User: The target is an IPT/TIG domain-containing protein from Deinococcus.

Target sequence: MLLALGCALGLASCAPTITPTAPPAPVIDSGGADLRLDMQSGAQVISFKAGAQAALATTLTLTGNGLAVNDKSCTAQGQQIVCTLPTISATKTYVLPSRGVSKVTASYSRADGKTYTLTAP

Starting minibinder: GEEYDDLDFSDDEDFRRALRNFANFAEDGSESTIRFFANLLARYYGADPDYVYERLRRYYYENQ

Structure prediction before any mutation:
Amino acid sequence: MLLALGCALGLASCAPTITPTAPPAPVIDSGGADLRLDMQSGAQVISFKAGAQAALATTLTLTGNGLAVNDKSCTAQGQQIVCTLPTISATKTYVLPSRGVSKVTASYSRADGKTYTLTAP
Amino acid sequence: GEEYDDLDFSDDEDFRRALRNFANFAEDGSESTIRFFANLLARYYGADPDYVYERLRRYYYENQ
């Protein structure tokens, strides 16, 4: 008498599938800025767009290998480049070209006096 | 304003500064790099990407 056993005693249990953990839910903030790093064939564009509120005291910190940037707001500081941006009016975007950047971090404030941080990619 | 305190779509100086910075950074002047820059700049400034491309090429050529 043959029994059709699905998972008989065995070592053939499927290995757990590694599923990427979903990122935490984003903070919905209409006054919040957006930071992007776009790249094609080594050419890069960093863009920082203010939200519904002006971005004050904005600092970009560029990390990577062979860093280069063409913007007078930027200064080499050790192995990083730090850019101190002017006030970015609400909804406006500040753009600069770069090379060698693997990570950019923005730190900025708004009229509420709080400091906010973004990272790209 | 003196710097970026009044960056509207009618602010030619900020747009012209961005064009110059990007053109000077397109080191080899390749069409694909200039097109990539033009598409992004046009998106952010609300401009025609072909117009920005021609402006970038002009600035790059004149600043060699």

All structures and binding outcomes here are computed predictions rather than measurements.

In the first round, would the binder's N21Q variant bind better or worse than the starting design?

Model: Worse, by prediction. N21, in the binder's first helix, makes a backbone-mediated hydrogen bond with target N70, whereas the variant has no reliable pose. Glutamine keeps the amide but reaches farther, which may not suit this spot. The starting design stays.

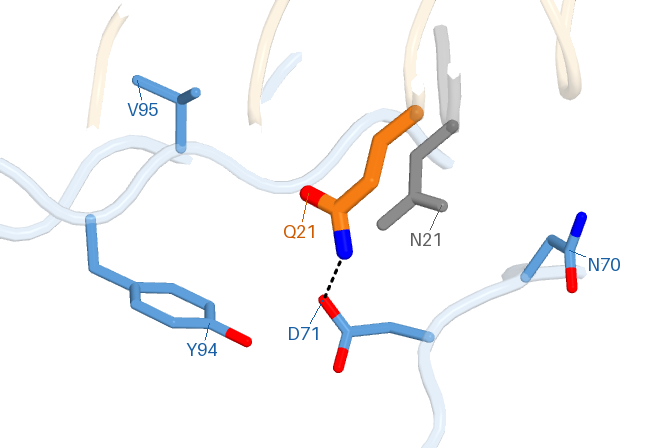
N21Q near target N70 and D71, with the old side chain gray, the new one orange and target residues blue. Here and below, any dashes link polar atoms that lie close in one sampled model; only those that persist from model to model count as bonds in the text.

User: Would E27L+Y45N be a gain or a loss?

Model: A predicted loss, so neither is kept. The binder's loop residue E27 forms a salt bridge with target R99, and its Y45, in the second helix, grazes target T93 and V95. Removing both the charge and the ring leaves no dependable pose, and their effects can't be separated.

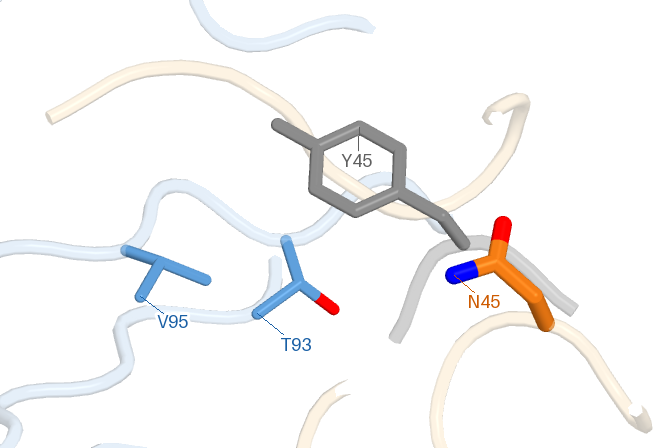
Y45N beside target T93 and V95.

User: Tighter or looser binding after E2P+E27R?

Model: Tighter in the model, making this the best design so far. Binder position 2, in a loop, has no lasting target contact either way. R27 gives up the salt bridge to target R99 and forms nothing steady instead. That bridge is evidently dispensable, but the contacts don't explain the improvement.

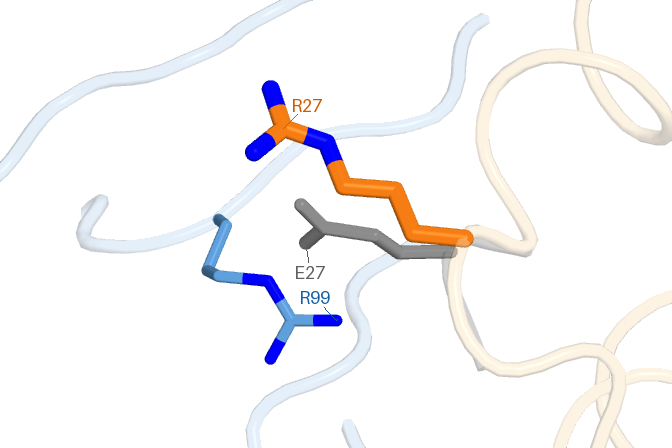
E27R with target R99.

User: If Y44A is added, is binding better or worse?

Model: Better, as predicted, and Y44A is carried forward. In the binder's second helix, Y44 hydrogen-bonds to target D38 and S47 and rests against S47, T93 and V95. Alanine keeps just the T93 contact, while binder S32 gains a backbone hydrogen bond with target Q40. The smaller side chain may let the helix settle more comfortably against the target's strands.

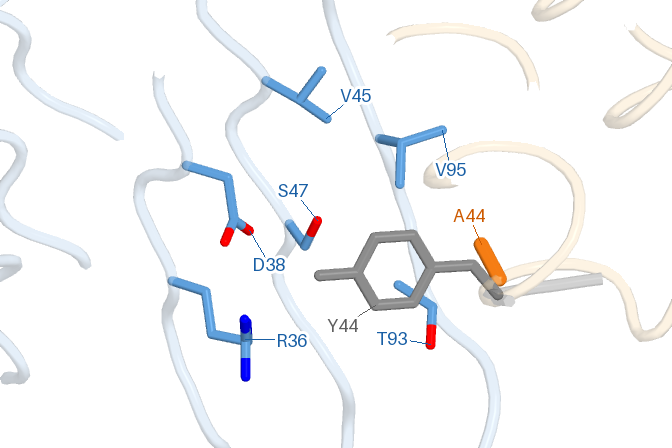
Y44A among target D38, S47, T93 and V95.

User: Is D14E+F25P+F36Y a gain or a loss?

Model: A large predicted loss, with no trustworthy pose. In the binder's first helix, D14 only brushes target T93 and Y94, but F25 covers A68, V69, N70, P97, S98 and R99. In its second, F36 lies across target D38, M39, Q40, A43, Q44 and V45. Proline removes one ring and may distort the helix, while tyrosine adds a hydroxyl to the other. Any of the three could contribute, and none is kept.

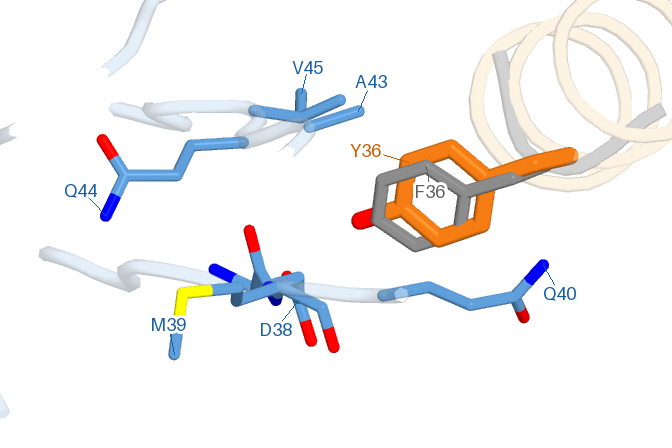
F36Y near target D38, Q40 and V45, with the variant laid onto the earlier design's pose.

User: Does F36Q+F37Q make binding tighter or looser?

Model: Looser, by prediction, so both phenylalanines stay. Of the broad patch under binder F36, glutamine reaches only target Q40. Binder F37 sits against target A43, V45 and P97, but Q37 holds no steady contact. Polar amides probably cover these largely nonpolar residues poorly, and a new salt bridge from binder D12 to target K92 doesn't compensate.

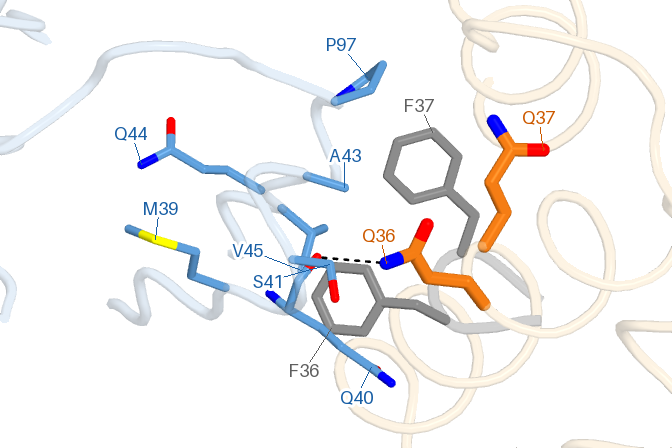
F36Q and F37Q near target Q40, A43, V45 and P97.

User: Would F22N+L41F bind better or worse than the best design so far?

Model: Far worse in the prediction, and the pair is dropped. F22, in the binder's first helix, nestles against target V45, V95, L96 and P97, while L41, in the second, skims V95. The variant has no credible pose. Asparagine seems a poor partner for that hydrophobic patch, though the bulkier F41 may also interfere.

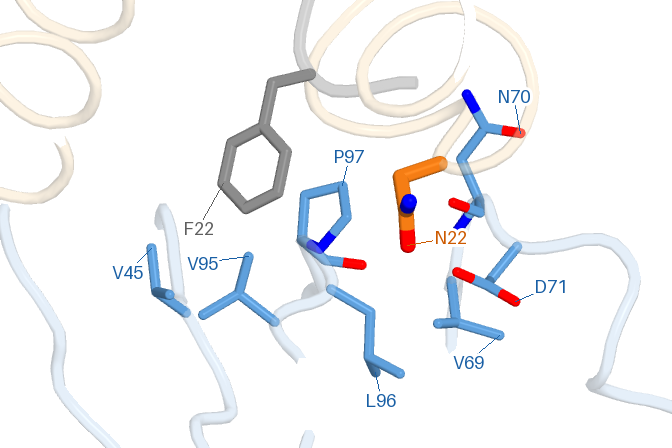
F22N near target V45, V95, L96 and P97, with the variant laid onto the earlier design's pose.

User: And F22L+F25M+L41F, a gain or a loss?

Model: A heavy predicted loss, again with no settled pose, so nothing is kept. Leucine and methionine stay hydrophobic but lack the flat rings that binder F22 and F25 set on either side of target P97. Shape may matter as well as greasiness, although L41F again clouds the comparison.

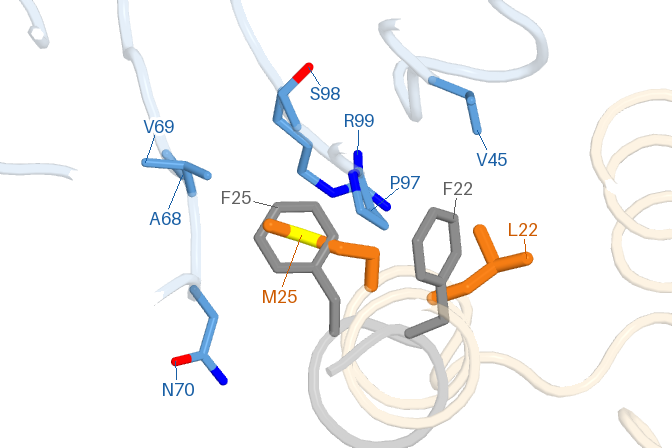
F25M and F22L near target V45, A68, P97 and R99.

User: Tighter or looser with F36P alone?

Model: Looser, as modelled, and F36 stays. Proline touches only target Q40 and S41, and binder F22 loses its hold on target V45, V95 and L96. New hydrogen bonds from binder R17 and N39 don't make up for this. Losing the broad ring and straining the second helix may unseat the binder.

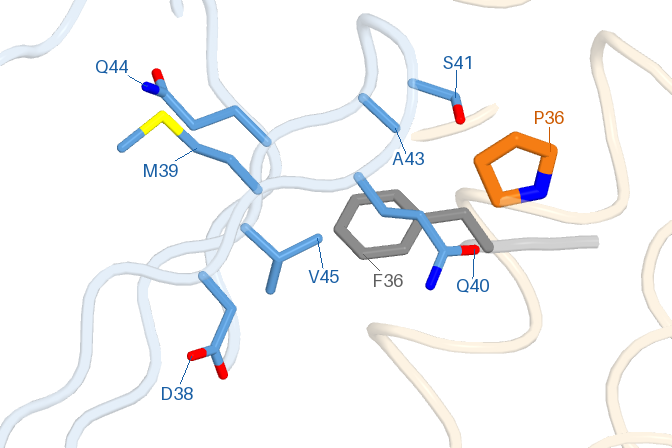
F36P near target D38, Q40, S41 and V45.

User: Does F22Y bind better or worse?

Model: Much worse, by prediction, so F22 remains. Tyrosine keeps target P97 but loses V45, V95 and L96, and binder N21 loses its hydrogen bond with target N70. The only addition is a hydroxyl, suggesting that this patch has neither room nor a partner for it.

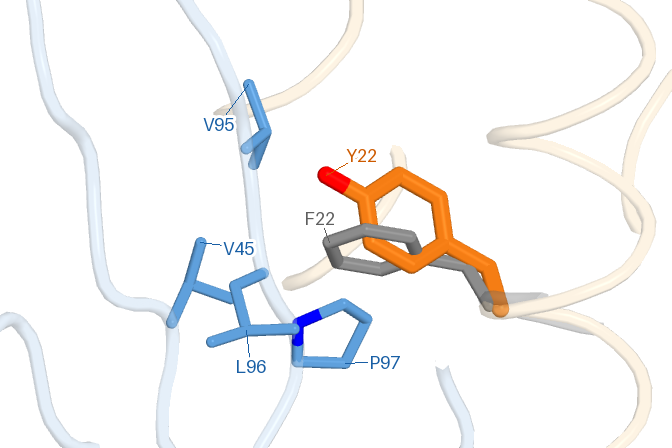
F22Y beside target V45, V95, L96 and P97.

User: Would E3Y+D5G+A26L be a gain or a loss?

Model: A predicted gain, and all three join the best design so far. These binder loop positions have no steady target contact before or after. Nearby, binder F25 gains a backbone hydrogen bond with target R99, and binder R27 now leans against R99 despite their shared positive charge. Binder N21 loses a hydrogen bond to target D71. The effect looks indirect, perhaps through loop shape, and no single substitution can be credited.

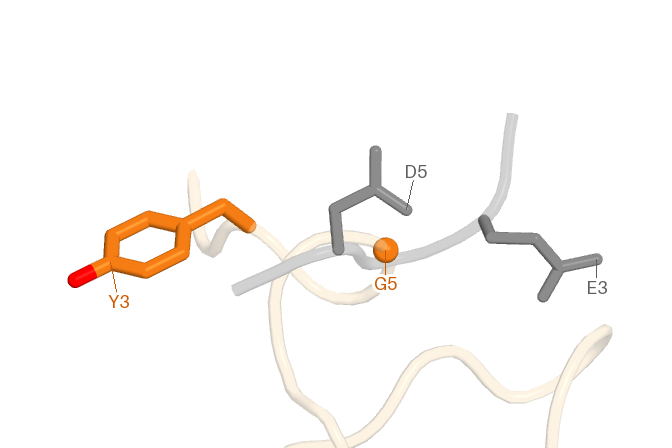
E3Y and D5G, with the old binder laid onto the new pose and no target residue close enough to draw.

User: Tighter or looser after A18N+N21Q+L41F?

Model: Much looser in the model, so these are dropped. Binder position 18, in the first helix, has no steady contact either way, and Q21 loses the bond with target N70. F41 does press against target V45 and V95, but the pose shifts and binder F22 loses target V95 and L96. The new ring may compete with F22, though N21Q was already unfavorable alone.

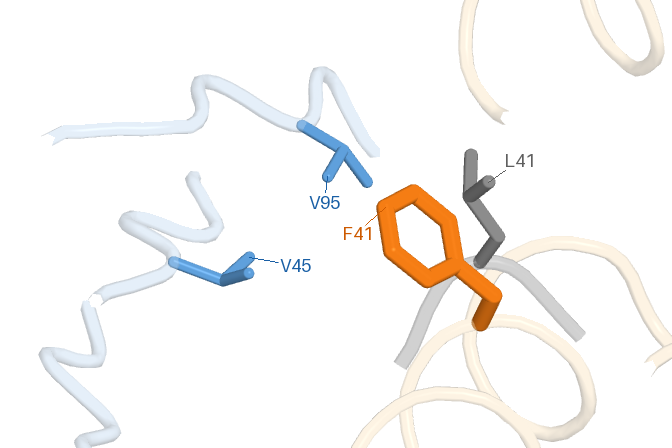
L41F beside target V45 and V95.

User: Would F25M by itself bind better or worse?

Model: Far worse, as computed, and F25 stays. Methionine retains target A68, S98 and R99, including the backbone hydrogen bond, but loses V69, N70 and P97. Binder F22 also slips off target L96. A slim, flexible chain apparently can't span this surface as the ring does.

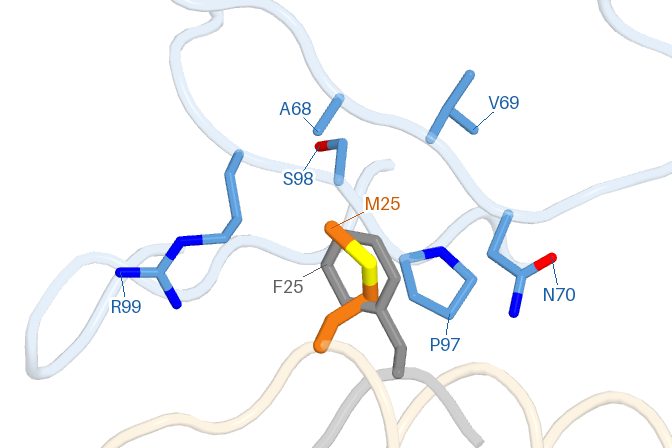
F25M among target A68, V69, N70, P97, S98 and R99.

User: Is A18N+N24P+Y60L a gain or a loss?

Model: A predicted loss, so none is kept. Binder N18 grazes target V95, and position 60, in the third helix, has no steady contact before or after. P24 sits more firmly against target N70 than N24 does, but binder F25 loses N70 and binder F22 loses target L96. Proline may bend the first helix and move those rings, though it isn't tried alone.

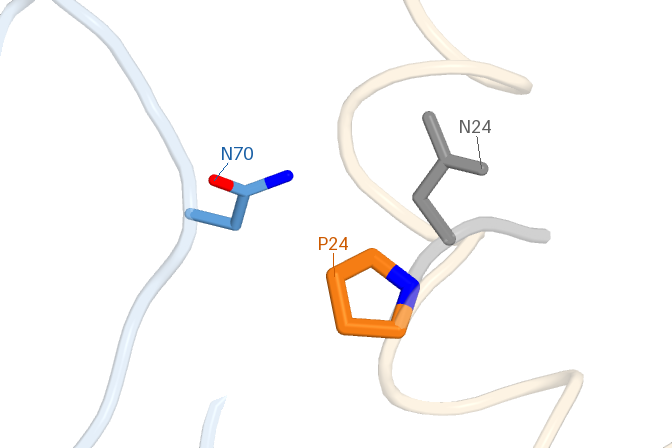
N24P beside target N70.

User: Does N21Q+F22A+N24P give tighter or looser binding?

Model: Far looser, by prediction, and these are discarded. Binder Q21 hydrogen-bonds to target D71 instead of N70, and P24 again meets N70. Binder A22, however, only just reaches target P97, leaving the rest of the phenylalanine's patch uncovered. That fits the other changes at position 22, though all three substitutions may contribute.

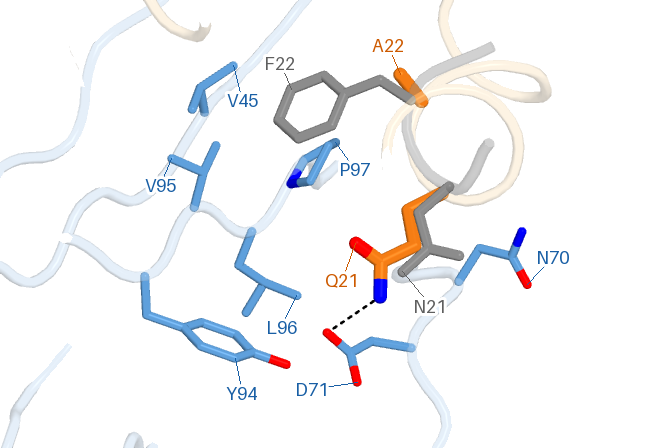
F22A and N21Q near target V45, N70, D71 and P97.

User: Would A18N alone bind better or worse than the best design so far?

Model: Worse in the prediction, so A18 stays. Alanine has no steady target contact, while asparagine grazes target V95, and binder N21 gains a hydrogen bond to the backbone of target N70. These contacts don't explain the decline. Asparagine's weaker preference for helices might.

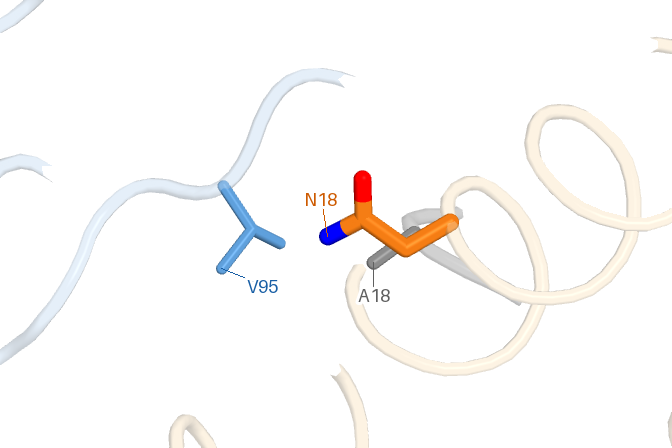
A18N near target V95.

User: Which design is best overall, and what does this target want from a binder?

Model: The best carries E2P+E3Y+D5G+A26L+E27R+Y44A. It is predicted to bind far better than the starting design, with a confidently modelled interface.

Final sequence: GPYYGDLDFSDDEDFRRALRNFANFLRDGSESTIRFFANLLARAYGADPDYVYERLRRYYYENQ

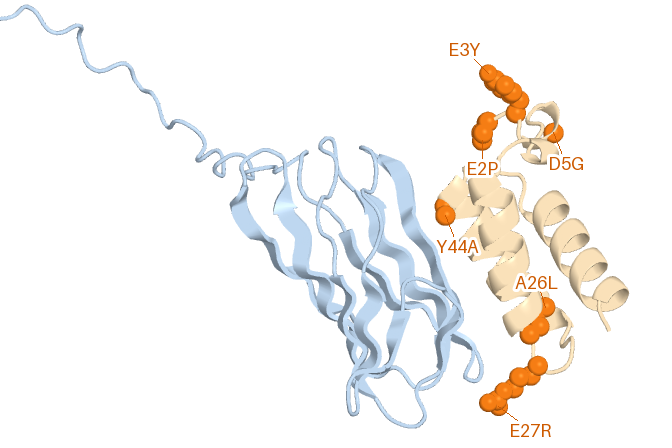
The whole final complex, with the target pale blue, the binder pale orange and side chains that differ from the start as orange spheres.

The predictions favor two helices laying phenylalanines across the target's strands. Binder F22 covers target V45, V95, L96 and P97, and binder F25 spans target A68 to N70 and P97 to R99. Even tyrosine at 22 or methionine at 25 carries a large predicted cost. In the second helix, F36 covers target D38 to Q40 and A43 to V45, supported by binder F37 and L40.

Around that core, the models prefer the binder's short N21 beside target N70, alanine over asparagine at 18, and alanine over tyrosine at 44, facing target T93 and V95. Binder R43 pairs with target D38, though it is never varied, and a salt bridge to target R99 appears unnecessary. Loop changes may help without touching the target.

The predictions argue against shrinking the core rings or making them polar. Variants with proline in the contacting helices or phenylalanine at binder position 41 also fare poorly, although most carry other substitutions too.